# Editing a nanobody against a DUF3006 protein

Target, a DUF3006 domain-containing protein from Eubacteriales: MKKVIIDRFEGDFAVCEDEDRKIINIEKSRLPKDAKEGTVLIIMGDKEDDIKVDYAETEARKSRIKRMMDSLFN

Starting nanobody, numbered sequentially rather than by an antibody scheme: EVQLVESGGGLVQPGGSLTLSCAASGSTSGFFYMAWYRQAPGKKRELVAGILNNGYARYADSVKGRFTISRDNAKNSVYLQMNSLRAEDTAVYYCAVSENGNLRDLHWGQGTLVTVSS

Structure prediction before any mutation:
């Protein structure tokens, strides 16, 4: 079980970054339909439906970015 | 490849108004964070305003009440409405964006010059 964040899309792939900041490319066909840049994914295996959105962590990341943005305007 | 095209800069008298525009391309899902920075001669580049894809916006204290940042997600565009302009607002204004919200790794435009002078 592995968590990655979608950085961007290139062609048929989502370019993702893992917890160690290494790049992992995932085919778009394997992704949930609501996945976009900044979405946190859970990878449970190599099969088509083994990738799910971590909704709790995706929202937590958005909240952290909002705090970081706020801190830039002190 | 992300590309940013800024426009709207020019010469304006104190108390005047300008609208800056920035059209961003090269992203399939849009940009989580968009912002305007500025750099006056001999000074460090400074953050002027930022906006998230849900519309949450923040402003530097020096521009609050005078500047408004907005965005059009369908056009991947960000705007800066600048009112009550002052000489100290003279700077090159830069558009900056992040696809995934990483605030430390931004894509930058080439800049547009705003001169506030009588």

All structures and binding outcomes described here were computed, not measured.

1. With G30T, the binder was predicted to bind more readily than the starting design. In CDR1, glycine had only grazed target E37, whereas threonine made a backbone hydrogen bond to it. Binder S29 gained a hydrogen bond to the backbone of target F9, although binder S27 lost its bond to target E37. Replacing a flexible glycine may have steadied the loop. This variant became the reference, the design on which further edits were made.

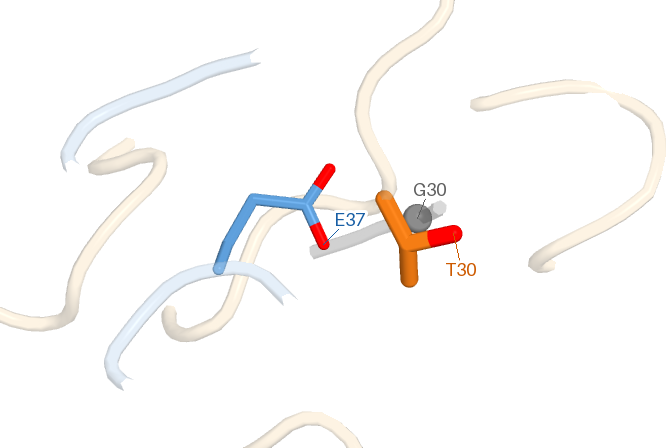
G30T beside target E37, with the old residue in gray, the new one in orange and target residues in blue. Only one of the repeated predictions is pictured each time, with dashes for its possible hydrogen bonds; the description keeps to bonds found in a majority of the models.

2. With Y59L, predicted binding was comparable to that of the reference. Tyrosine and leucine at this CDR2 position both merely brushed target F73, so there was probably little to gain or lose. The edit was not kept.

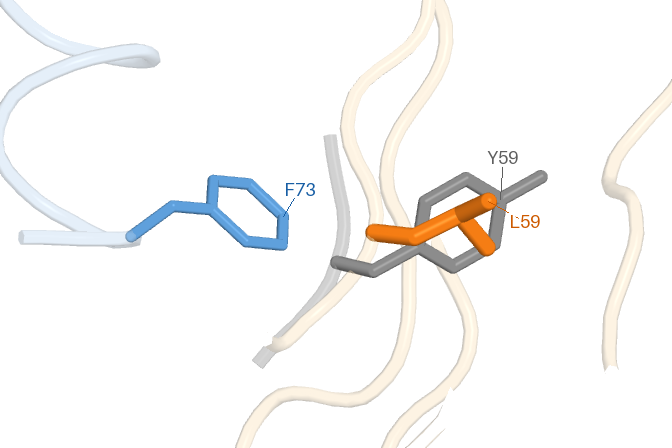
Y59L beside target F73.

3. The N100D variant's predicted affinity was far lower than the reference's. In CDR3, N100 had hydrogen-bonded to target D7 and made a backbone hydrogen bond to target R61. The variant could not be placed reliably, but a negative charge beside target D7 would plausibly be repelled. Asparagine stayed.

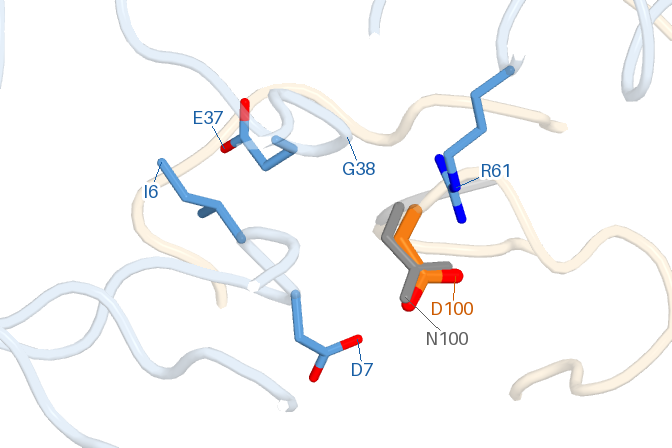
N100D laid onto the reference's pose, with target D7, E37 and R61.

4. For predicted binding, L103V/R104V was very harmful. In CDR3, L103 had rested against target I65, M68 and M69, a hydrophobic patch on a helix, while binder R104 had no steady partner. No dependable pose emerged. Valine may have been too short to reach the patch, but the edits were not separated, and both were dropped.

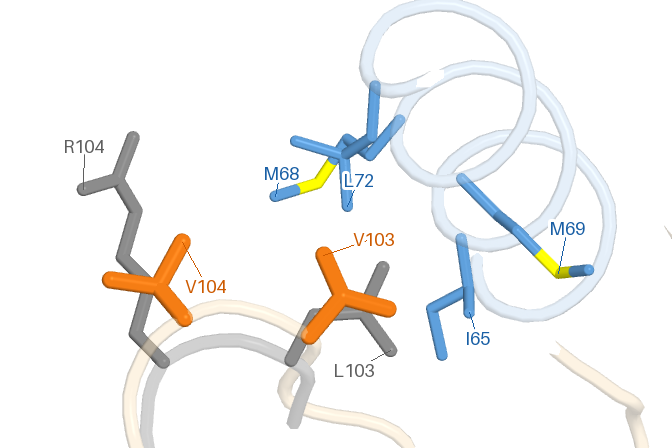
L103V/R104V with target I65, M68, M69 and L72.

5. The T30S/Y33F variant was predicted to engage the target less strongly than the reference did. Serine kept the backbone hydrogen bond to target E37, phenylalanine still lay against target M69, and binder T28 gained a hydrogen bond to the backbone of target F9. These contacts did not explain the decline. Neither CDR1 edit was retained.

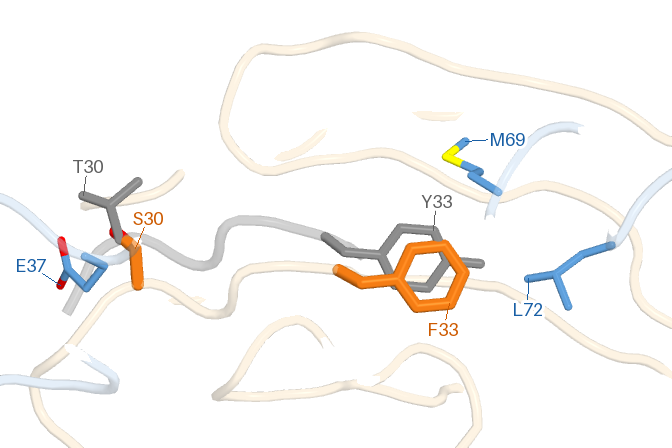
T30S/Y33F with target E37, M69 and L72.

6. The edit was L52I, and the binder's modelled hold became far looser. In CDR2, leucine had packed against target K66 and M69; with isoleucine, the binder had no convincing placement. Isoleucine is just as large but branches closer to the backbone, suggesting that shape mattered here. Leucine stayed.

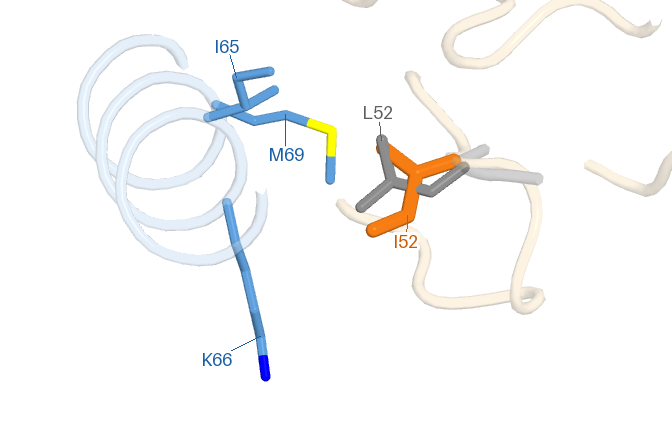
L52I with target I65, K66 and M69.

7. Carrying F32Y, the binder was predicted to bind more readily. The CDR1 ring stayed against target I65 but left target K62, while binder S29 gained packing against target R8. The added hydroxyl showed no hydrogen bond in this pose, so the cause of the gain was unclear. This variant became the reference.

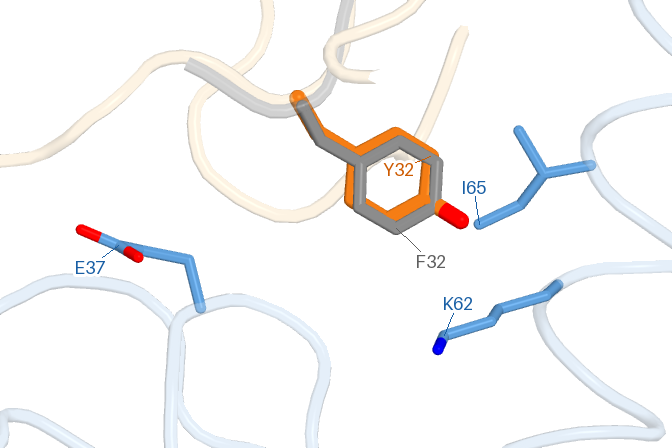
F32Y with target E37, K62 and I65.

8. With A57I/G101L, binding was expected to be far poorer. A57 in CDR2 had lightly touched target M69, and G101 in CDR3 had skimmed target R61 and I65. The variant had no reliable pose. Either larger side chain might have crowded the interface or distorted its loop, and both were discarded.

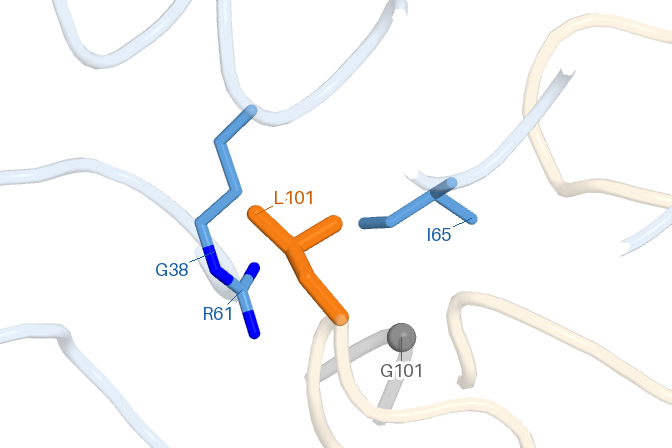
G101L laid onto the reference's pose, with target G38, R61 and I65.

9. The Y32M variant's computed affinity was lower than the reference's. Tyrosine had packed against target I65, whereas methionine only grazed it and target E37, G38 and R61. Binder L103 gained contact with target L72, but a flexible chain at position 32 seemed a poor substitute for the ring. Tyrosine stayed.

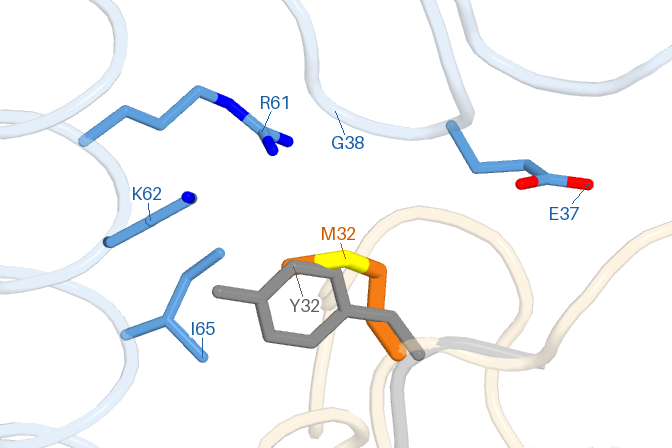
Y32M with target E37, G38, R61 and I65.

10. For modelled binding, Y32W was harmful. Tryptophan kept the contact with target I65, added packing against target E37, G38 and K62, and hydrogen-bonded to the backbone of that E37. The richer contacts did not account for the result, though fitting the larger ring may have carried a cost. The reference was unchanged.

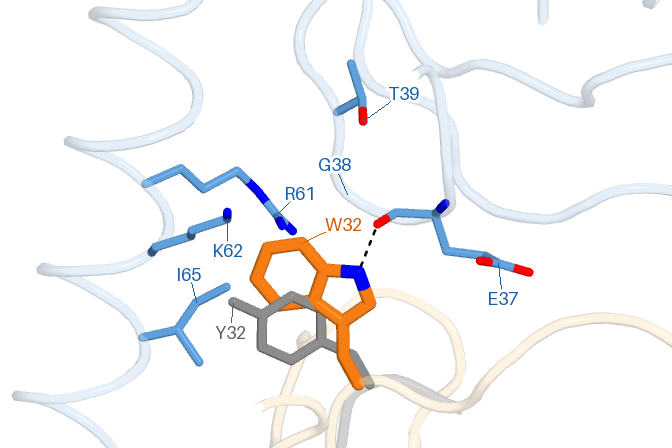
Y32W with target E37, G38, K62 and I65.

11. The S29F/G101P variant was predicted to engage the target more strongly than the reference did. The pose shifted. In CDR1, S29 had contacted target R8, F9 and E37, whereas F29 lay across the target's strand residues D7, E17, R21, K22 and I23. Binder T30 moved its backbone hydrogen bond from target E37 to D7, and binder T28 gained one to target R8, plus packing against target I23. In CDR3, P101 packed against target I65, which glycine had only skimmed. An aromatic ring can cover the carbon-rich stems of charged side chains, and proline stiffens a loop, so either edit could have helped. Both entered the reference.

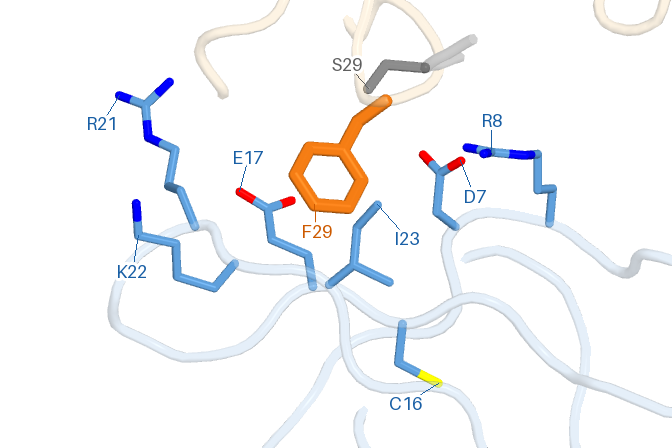
S29F with the old binder laid onto the new pose, beside target D7, E17, R21, K22 and I23.

12. The edits were F31I/Y33L, and the predicted hold became far looser. Binder position 31 had no steady target contact before or after. Binder Y33 had packed against target M69 and L72, which leucine scarcely reached. Elsewhere in CDR1, T28 lost target R8 and I23, and F29 lost target D7. New hydrogen bonds to target E17 and R64 apparently did not compensate. Neither edit was kept.

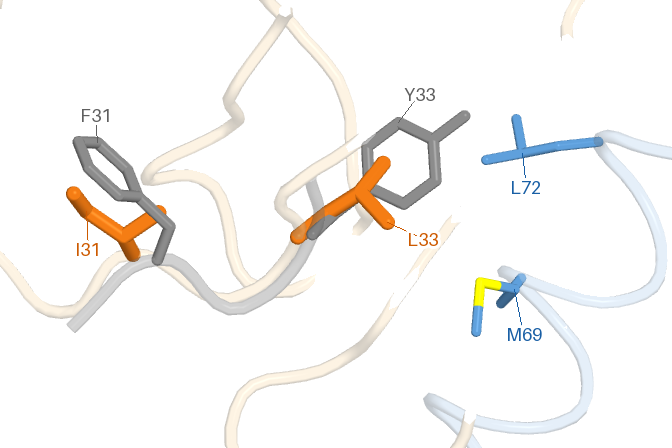
F31I/Y33L with target M69 and L72.

13. With N54D/A57T in CDR2, the binder was predicted to bind far less readily. Binder N54 had only brushed target K62, while aspartate formed a salt bridge with target K66; binder position 57 remained at the fringe of target M69. However, binder T28 again lost target R8 and I23, and binder F29 traded target D7 for R8. The edits may have disturbed the seating of CDR1, outweighing an attractive charge pair. Both were dropped.

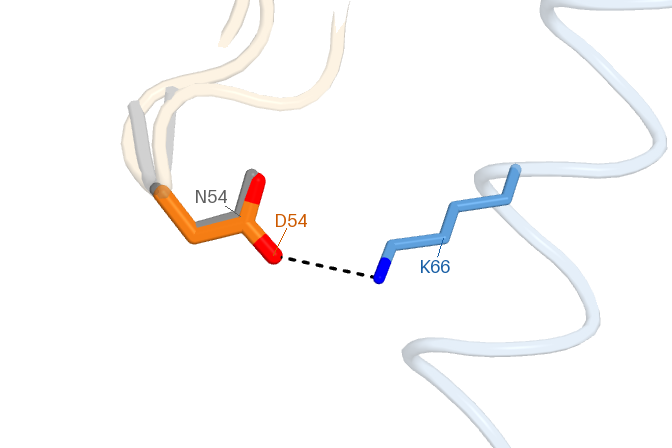
N54D with the old binder laid onto the new pose, beside target K66.

14. With F31I alone, predicted binding was far poorer. Phenylalanine had no steady target partner, and isoleucine only grazed target D7. Yet binder T28 and F29 lost the same contacts as in variant 12, and binder T30 again bonded to target E17. F31 therefore probably supported the shape of CDR1, and it was retained. Because this edit sufficed for a large loss, the effect of Y33L remained unknown.

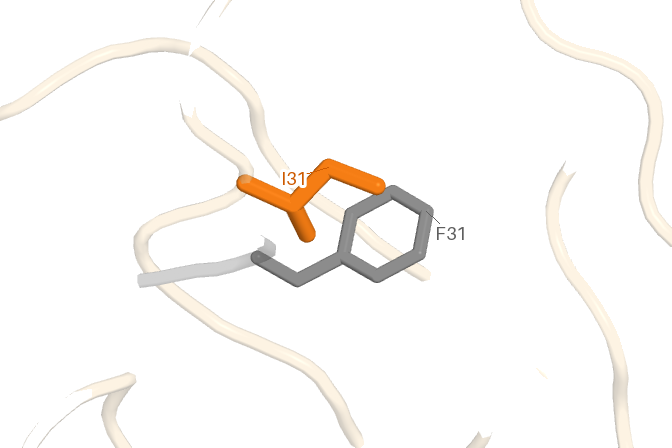
F31I, with no target residue close enough to be drawn.

15. The T30G/Y32F variant's predicted affinity was far lower than the reference's. In the shifted pose, binder T30 had hydrogen-bonded to target D7 through both backbone and side chain, and binder Y32 to target E17 and R61. Glycine merely brushed target R8, and phenylalanine kept only the packing against target I65. Binder F29 also lost target R21 and K22. Removing the hydroxyls plausibly loosened CDR1, though each edit's share was unresolved. Both reversions were rejected.

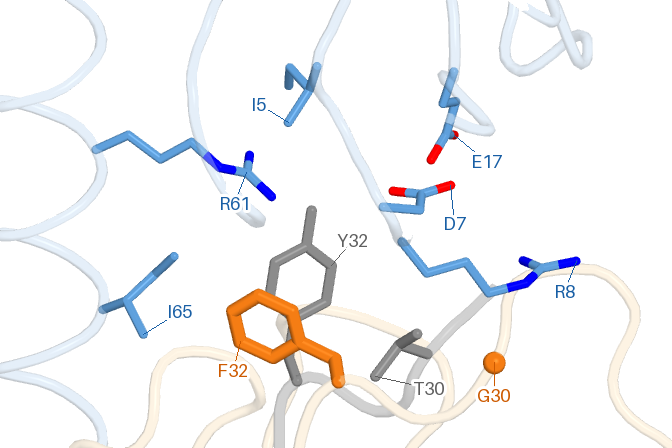
T30G/Y32F with target D7, R8, E17, R61 and I65.

16. For predicted binding, N100T/D105A was beneficial. Binder N100 no longer bonded to target D7 as it had in the earlier pose, and both it and threonine only grazed target R21. Binder position 105 had no steady contact either way. Nearby in CDR3, R104 gained packing against target L72, while binder N102 lost target M68. Any benefit was probably indirect, perhaps through loop shape, and could not be assigned to one edit. Both were kept.

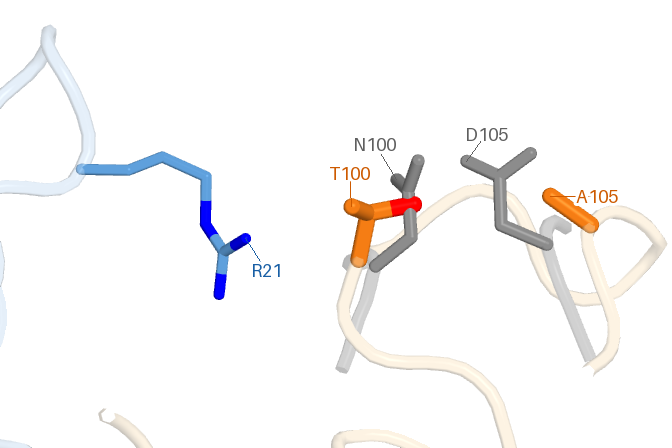
N100T/D105A with target R21.

Variant 16 was the best overall, carrying S29F/G30T/F32Y/N100T/G101P/D105A. Its interface was modelled with confidence, and it was predicted to bind far better than the starting design.

Final sequence: EVQLVESGGGLVQPGGSLTLSCAASGSTFTFYYMAWYRQAPGKKRELVAGILNNGYARYADSVKGRFTISRDNAKNSVYLQMNSLRAEDTAVYYCAVSETPNLRALHWGQGTLVTVSS

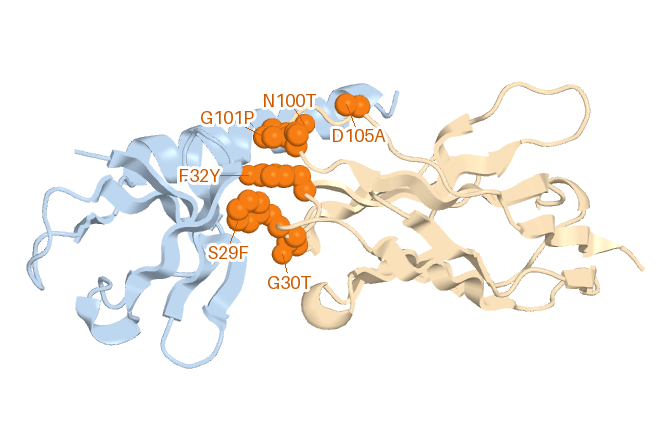
The final complex, with the target in pale blue, the binder in pale orange and side chains that differ from the start as orange spheres.

Against this target, the predictions favored a binder that covered both the helical patch and the strands. On the helical side, binder Y33, L47, L52, P101 and L103 supplied hydrophobic surface to target I65, M68, M69, L72 and the adjoining F73, with binder R104 also packing there. Binder Y56 and R58 lay against target M69 while offering target D70 a hydrogen bond and a salt bridge, respectively.

On the strands, the favored design used threonines at binder positions 28 and 30 to hydrogen-bond to target R8 and D7, with an aromatic ring at 29 between them. Tyrosine was preferred at binder position 32, where it finally linked target E17 and R61 while covering target I65. Phenylalanine at binder position 31 was worth keeping despite its lack of steady contact.

The predictions argued against isoleucine at binder positions 31 or 52, methionine or tryptophan at 32, and aspartate at 100 when it faced target D7. They also disfavored L103V/R104V, T30S/Y33F, A57I/G101L, N54D/A57T and T30G/Y32F as pairs. Above all, they favored side chains that suited the whole interface, since an added hydrogen bond or salt bridge did not by itself ensure better predicted binding.